# Mutating a nanobody against a protein adenylyltransferase

A surface that mixes oily side chains with charges of both signs poses a chemical problem: a binder must cover the former without stranding the latter away from water. Our target, a protein adenylyltransferase from Methanobacteriaceae, presents such a site across helices, strands and loops. All structures and binding effects here are model predictions, and experiments might show otherwise.

Target sequence, possibly one domain of the protein: MIDVEKVEAILGKLQHLMEKDQDILAVIIYGSYARGEEARDVDLCLVLFPDKVGKGLDKRIEYSYYDVVDVQVFQDLPIYIRPRIIREGKVIHVKDEDMLYDVAIETSKEYELYRPKYELYLDSVAK

Starting nanobody: QVQLQESGGGLVQAGGSLRLSCAASGSLIRFMSMGWYRQAPGKEREQVAGIDVFGGTNYADSVKGRFTISRDNDTVYLQMNSLKPEDTAVYYCAASNNRDLGSVGSVDYWGQGTQVTVSS

This is the structural model for those sequences.
């Protein structure tokens, strides 16, 4: 169980830095902490602007200041995870709402392309 | 800051239909789950229907097959068909930053409510 006041102070500092970071389109908090459940850490997901997607590893390294905060980059995550983060997470910062919505729609489209290939794989393994 | 305003309530005979609307204003509403709750006199407020960012829906067992929730960005609708006297209640629009719209405590924003009365 994490200390909520300490974590909130850390999140405040990180959010301030992330809001100034022009590569970051949005910040989403997810996982058990975001749901108000017992948590050992806080899960943050950075959504990068589409023209900055290649910077994902650099952003994870840049924002890995605190062990209690796990930072992921949305565009680097497996496609079967990404729709869940949008659906189940809480957007705590967004620089361009229309662009974030476009990212969400493109994620849904990509997942639908993935889903038939995944189902075909499952069928081939089941034999 | 999110503000929710319901409309479309009224008096209807059993077997009839109504369509409720919830106009939402505020930032980030497009990325919130939305839903409908209802509260009859002397009863606890209960979830009726919910819809997530991608359009995934859920319904209370008592309304499945009769009610349909839908969403157009910042507006949420509840189409209520085959209404019964038991559906009489104040209906509330609700919004949450996550999918746990299954309890009153998980709701971040409430509308003021709209009365639906179904007569025999």
């Amino acid at each position: 169980m994490i200390d909520v006041e300490k974590v909130e102070a850390i999140l405040g500092k990180l959010q301030h830095l992330m809001e100034k970071d022009q590569d970051i389109l949005a910040v989403i908090i997810y996982g058990s902490y975001a749901r108000g459940e017992e948590a050992r850490d806080v899960d943050l997901c950075l959504v990068l602007f589409p023209d900055k997607v290649g910077k994902g590893l650099d952003k994870r390294i840049e924002y890995s200041y605190y062990d209690v905060v796990d930072v992921q980059v949305f565009q680097d995550l497996p496609i079967y995870i990404r729709p869940r983060i949008i659906r189940e997470g809480k957007v705590i910062h967004v620089k361009d709402e229309d662009m974030l919505y476009d990212v969400a729609i493109e994620t849904s489209k990509e997942y639908e392309l993935y889903r038939p290939k995944y189902e075909l794989y499952l069928d081939s393994v089941a034999k | 800051q999110v503000q929710l305003q319901e409309s479309g309530g009224g008096l209807v005979q059993a077997g009839g239909s109504l369509r409720l609307s919830c106009a939402a204003s505020g930032s980030l509403i497009r990325f919130m789950s939305m839903g409908w709750y209802r509260q009859a006199p002397g009863k606890e407020r209960e979830q009726v229907a919910g819809i997530d960012v991608f359009g995934g829906t859920n319904y209370a067992d008592s309304v499945k097959g009769r009610f349909t929730i839908s969403r157009d960005n910042d507006t949420v609708y509840l189409q209520m068909n085959s209404l019964k006297p038991e559906d009489t209640a104040v209906y509330y629009c609700a919004a949450s930053n996550n999918r746990d719209l299954g309890s009153v405590g998980s709701v971040d924003y409430w509308g003021q409510g709209t009365q639906v009365t179904v007569s025999s």

Numbering runs sequentially along each chain, not by an antibody scheme. Mutations are always in the binder, whose binding loops are CDR1, CDR2 and CDR3. The starting design is the initial running best.

## 1. Positions 32 and 34

In the mutant with M to L at positions 32 and 34, predicted binding is about as strong as in the running best. Neither CDR1 position touches the target steadily, before or after, so the exchange probably matters little to the interface. The methionines stay.

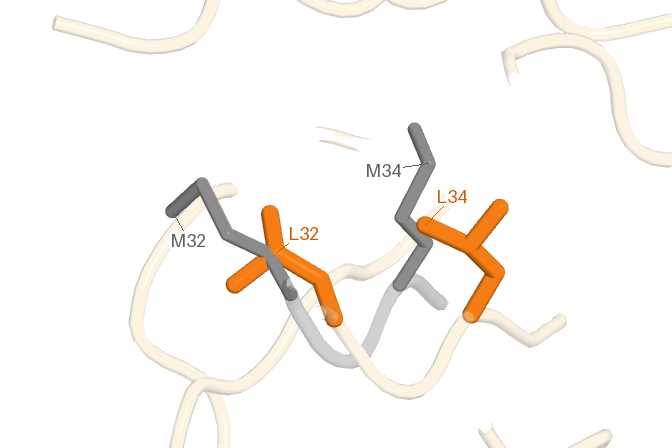
M to L at positions 32 and 34, with old side chains gray and new ones orange; target residues, blue in close-ups, are too distant to appear here. These views use one predicted model apiece and draw its polar contacts as dashes; the discussion ignores those that don't recur across predictions.

## 2. Position 54

With F to Q at position 54, the binder is predicted to bind less avidly. Its F54, in CDR2, lies against target P83, I86, R87, A104 and S108, while the mutant has no reliable pose. A polar amide is probably a poor substitute for a ring on this largely nonpolar helical patch.

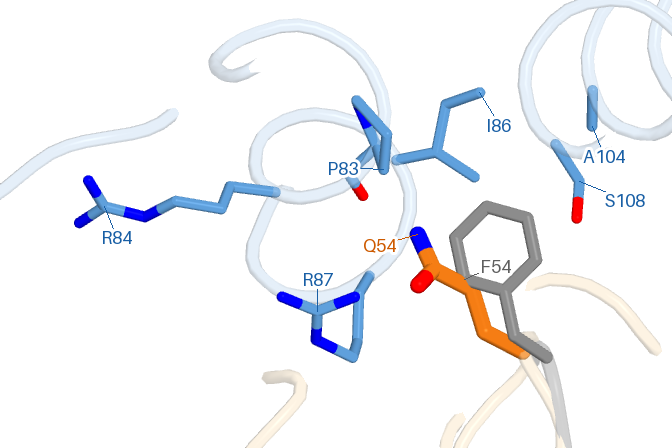
F to Q at position 54, overlaid on the earlier pose, with target P83, R84, I86, R87, A104 and S108.

## 3. Positions 54 and 97

Adding F to L at position 54 and N to F at position 97 should weaken binding. The binder's F54 fills the helical patch and its N97, in CDR3, rests on target K90; the mutant cannot be placed with confidence. Leucine may cover too little, or the new ring may crowd K90, but the pair cannot be separated.

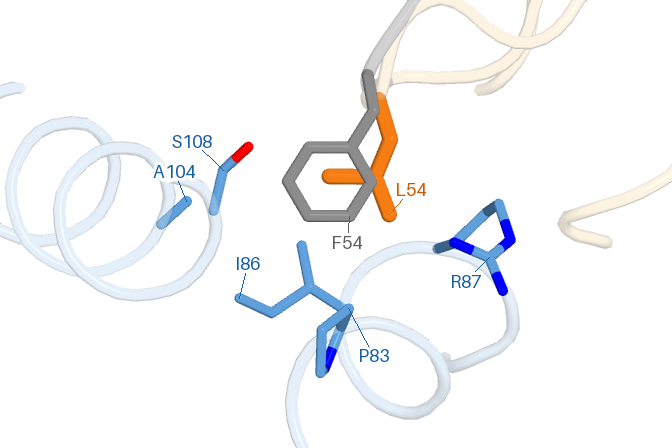
F to L at position 54, overlaid on the earlier pose, with target P83, I86, R87, A104 and S108.

## 4. Position 28

The mutation L to I at position 28 lowers predicted affinity relative to the running best. The binder's L28, in CDR1, nestles against target V91, V94 and E97, and the mutant's placement is uncertain. Both side chains are equally large and oily, and the contacts do not explain the loss.

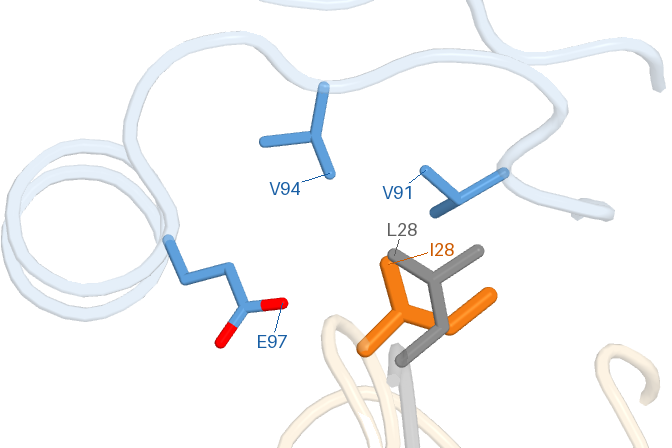
L to I at position 28, with target V91, V94 and E97.

## 5. Position 100

For D to T at position 100, the predicted binding outlook is negative. This CDR3 aspartate has no steady target contact to lose, yet the mutant finds no dependable pose. The cause is unclear, and the running best stands.

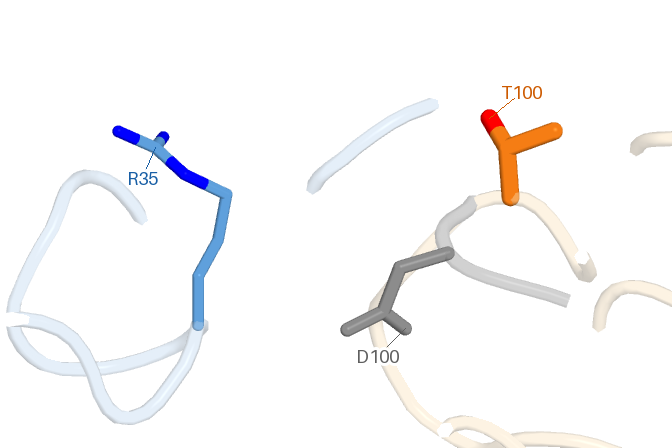
D to T at position 100, overlaid on the earlier pose, with target R35.

## 6. Position 31

The model says F to L at position 31 strengthens the interface. In CDR1, phenylalanine touches target V91, E97, L100 and Y101, whereas leucine keeps only L100 and Y101. Meanwhile, binder S27 gains a hydrogen bond to target E97. The smaller side chain may let the loop settle against that glutamate. This mutant becomes the running best.

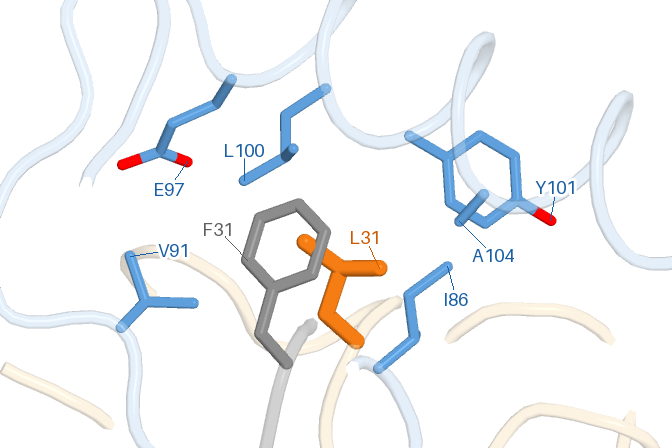
F to L at position 31, with target I86, V91, E97, L100, Y101 and A104.

## 7. Positions 27 and 98

In the mutant with S to W at position 27 and N to D at position 98, predicted binding is far weaker. Beforehand, binder S27 hydrogen-bonds to target E97, while binder N98, in CDR3, bonds to the backbone of target I86 and G89 and touches E88. No credible pose remains. Tryptophan removes a small hydroxyl, and aspartate brings negative charge near target E88; either could be responsible.

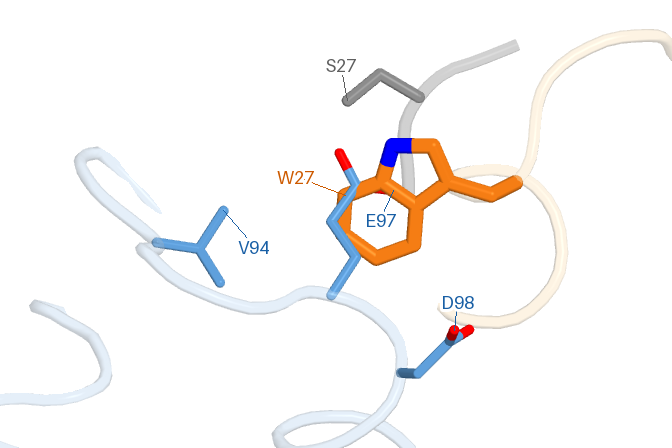
S to W at position 27, overlaid on the earlier pose, with target V94, E97 and D98.

## 8. Position 30

With R to Q at position 30, the binder is expected to bind far less avidly. Its R30, in CDR1, forms a salt bridge with target D98 and leans on target Y101. Glutamine is shorter and uncharged, and the model cannot seat the mutant reliably. The charge pair is probably an anchor.

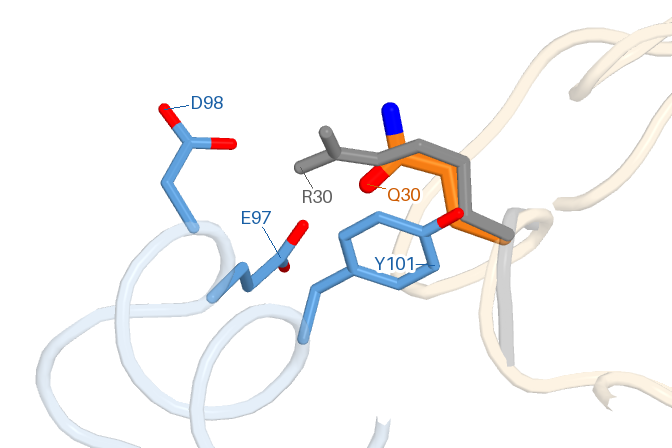
R to Q at position 30, with target E97, D98 and Y101.

## 9. Positions 33 and 98

Adding S to N at position 33 and N to G at position 98 should tighten binding. In CDR1, serine makes no steady contact, but asparagine reaches the backbone of target R87 with a hydrogen bond. Glycine gives up the bonds to target I86 and G89 and only grazes target R87 through K90, while binder N97 gains a bond to the backbone of target V91.

Losing a side chain may let CDR3 fit better, though neither mutation is tested alone. Both enter the running best.

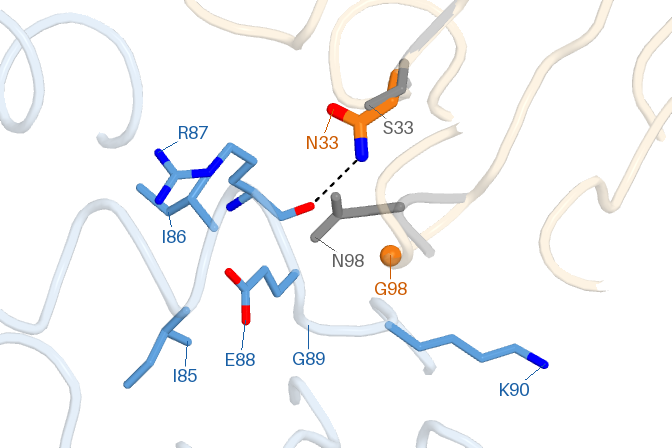
N to G at position 98 and S to N at position 33, with target I85 through K90.

## 10. Positions 33 and 99

With N to T at position 33 and R to K at position 99, computed affinity roughly matches the running best. Threonine loses the hydrogen bond and merely brushes target R87. In CDR3, arginine rests on target R35, whereas lysine skims target A34 and E88. Neither original contact seems essential, unless the effects cancel. The pair is not kept.

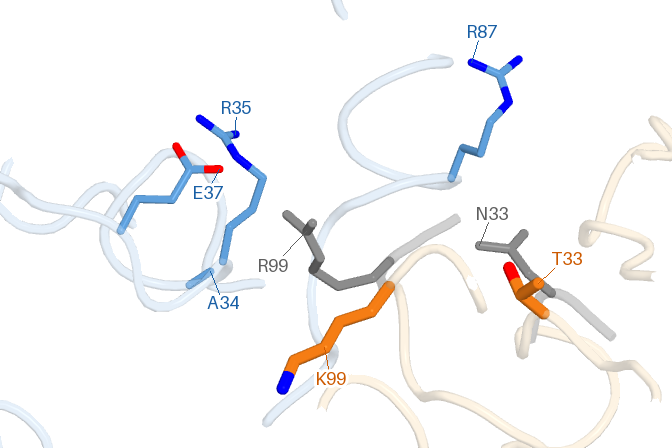
R to K at position 99 and N to T at position 33, with target A34, R35, E37 and R87.

## 11. Position 31

For L to F at position 31, the predicted binding outlook is negative. The restored ring regains target V91 and E97, and binder V53 now touches target I86. However, target E97 loses its hydrogen bonds to binder S27 and the backbone of binder L28, along with its packing against L28. As in mutant 6, those interactions appear to outweigh the ring's extra coverage.

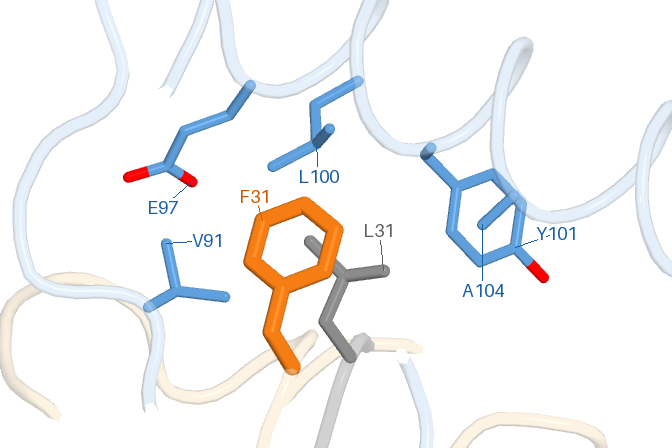
L to F at position 31, with target V91, E97, L100, Y101 and A104.

## 12. Position 28

The model says L to I at position 28 leaves the interface about as strong. Both residues touch target V91 and E97 and make a backbone hydrogen bond to E97. The same mutation fares worse in mutant 4, so tolerance seems to depend on the surrounding sequence. Leucine stays.

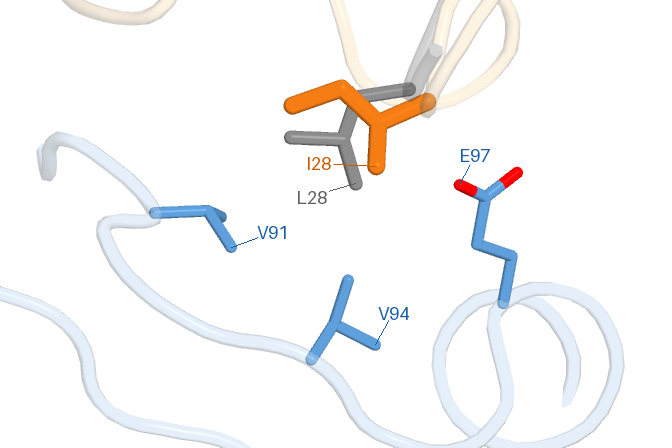
L to I at position 28, with target V91, V94 and E97.

## 13. Position 98

In the mutant with G to S at position 98, predicted binding is weaker than in the running best. Glycine lightly touches target R87 through K90, while serine settles on K90. That contact brings no benefit, perhaps because the loop needs glycine's compactness or backbone freedom.

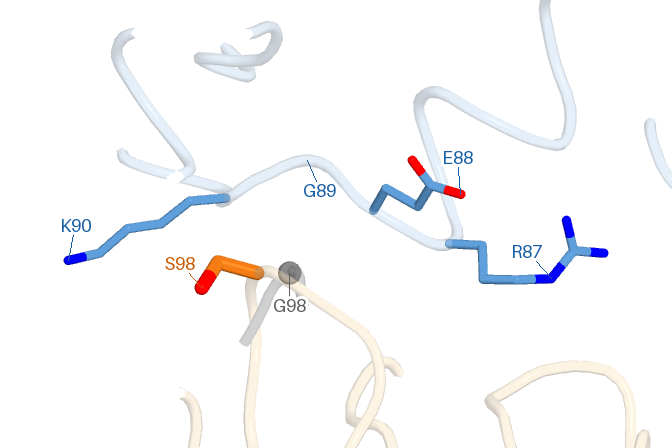
G to S at position 98, with target R87, E88, G89 and K90.

## 14. Positions 27 and 98

With S to V at position 27 and G to A at position 98, the binder is predicted to bind much less avidly. Valine cannot replace serine's hydrogen bond to target E97, and alanine adds a methyl where glycine skirts target R87 through K90. The resulting pose is uncertain, and either mutation could contribute.

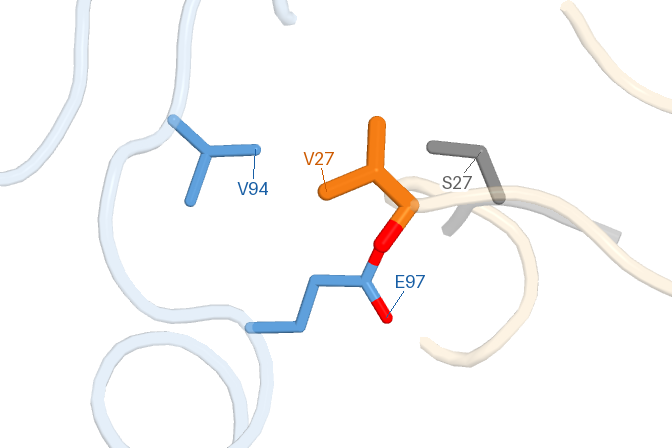
S to V at position 27, with target V94 and E97.

## 15. Position 98

Adding G to V at position 98 should weaken binding. Of glycine's faint contacts, valine retains only target E88 and G89, and binder N97 loses its bond to the backbone of target V91. The branched side chain plausibly shifts its neighbor out of place.

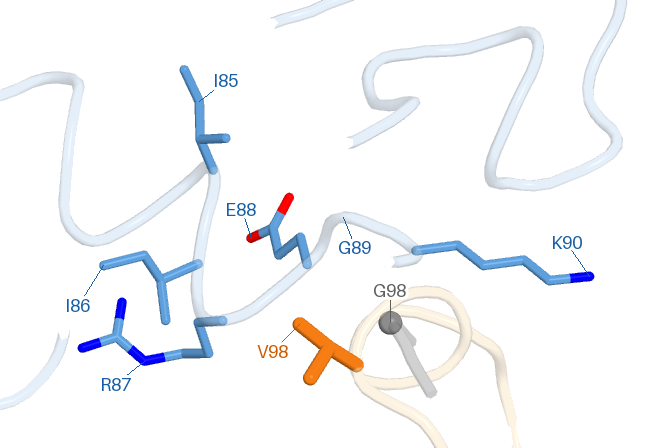
G to V at position 98, with target I85 through K90.

## 16. Position 100

The mutation D to S at position 100 leaves predicted affinity about level. The binder's aspartate now sits near the like charge of target E88, which serine only grazes. Removing that apparent repulsion gains nothing evident, perhaps because water screens it. Aspartate stays.

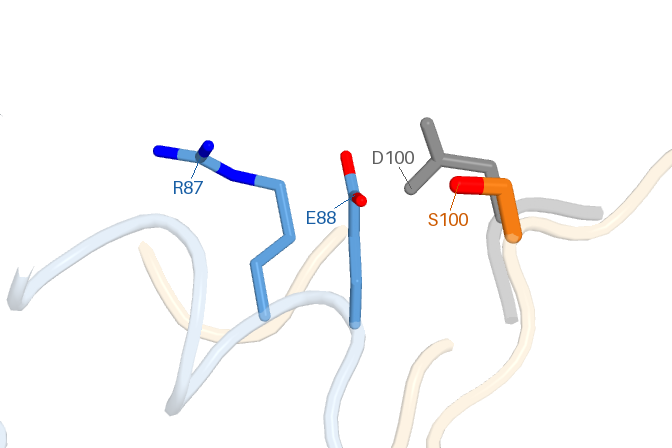
D to S at position 100, with target R87 and E88.

## 17. Position 101

For L to D at position 101, the predicted binding outlook is strongly positive. Neither side chain at this CDR3 position touches the target steadily. Yet binder N97 gains a backbone hydrogen bond to target K90, and binder R99 now rests on target E88 and bonds to it backbone to backbone. The effect looks indirect, perhaps through a change in loop shape. This mutant becomes the running best.

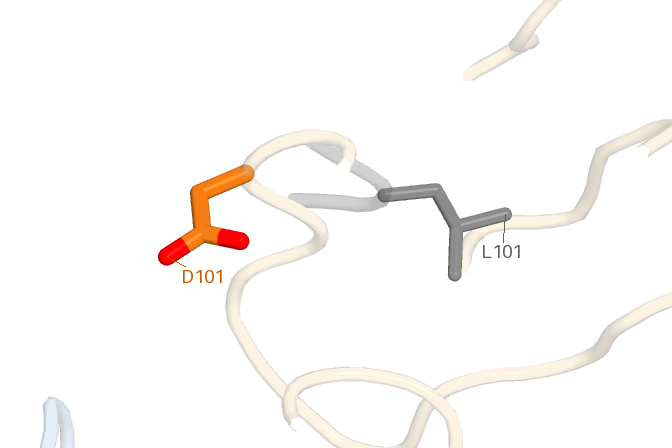
L to D at position 101, with the old binder overlaid on the new pose and no target residue near enough to draw.

## 18. Position 98

The model says G to D at position 98 greatly weakens the interface. Glycine lies lightly along target R87 through K90, and the aspartate mutant has no trustworthy pose. Added bulk probably hurts, as with serine and valine, and repulsion from target E88 may compound it.

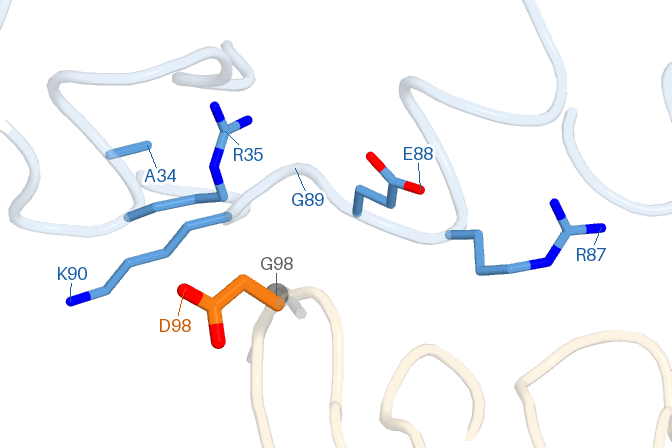
G to D at position 98, with target A34, R35, R87, E88, G89 and K90.

## What this target wants

The best design overall is mutant 17, carrying F to L at position 31, S to N at position 33, N to G at position 98 and L to D at position 101. Its interface is modelled confidently, and its predicted binding is far better than the starting design's.

Final sequence: QVQLQESGGGLVQAGGSLRLSCAASGSLIRLMNMGWYRQAPGKEREQVAGIDVFGGTNYADSVKGRFTISRDNDTVYLQMNSLKPEDTAVYYCAASNGRDDGSVGSVDYWGQGTQVTVSS

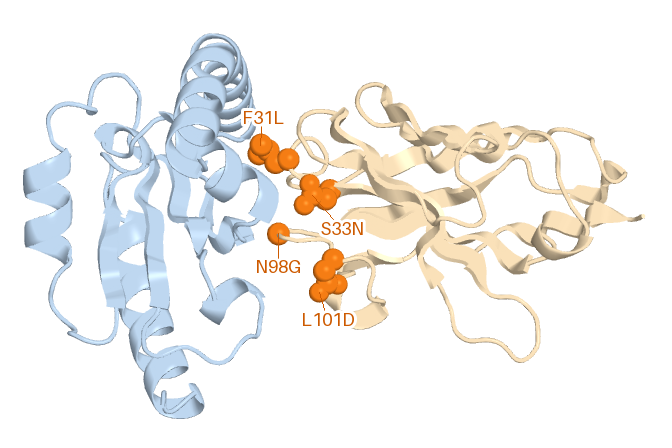
The final complex, with the target pale blue, the binder pale orange and side chains that differ from the start as orange spheres.

In CDR1, the predictions favor a positive R30 against target D98, a small hydrogen-bonding S27 beside target E97, and aliphatic residues at binder positions 28 and 31. In CDR2, they favor aromatic F54 on the helical patch around target I86. The binder's D52 forms a salt bridge with target R87, though it is never varied, and its N33 adds a hydrogen bond that may be dispensable.

In CDR3, the predictions favor glycine at position 98 and aspartate at position 101, with binder N97 and R99 hydrogen-bonding along target E88 through V91. They disfavor glutamine at binder position 30 or 54, a phenylalanine ring at position 31, and every replacement tried for the glycine at position 98.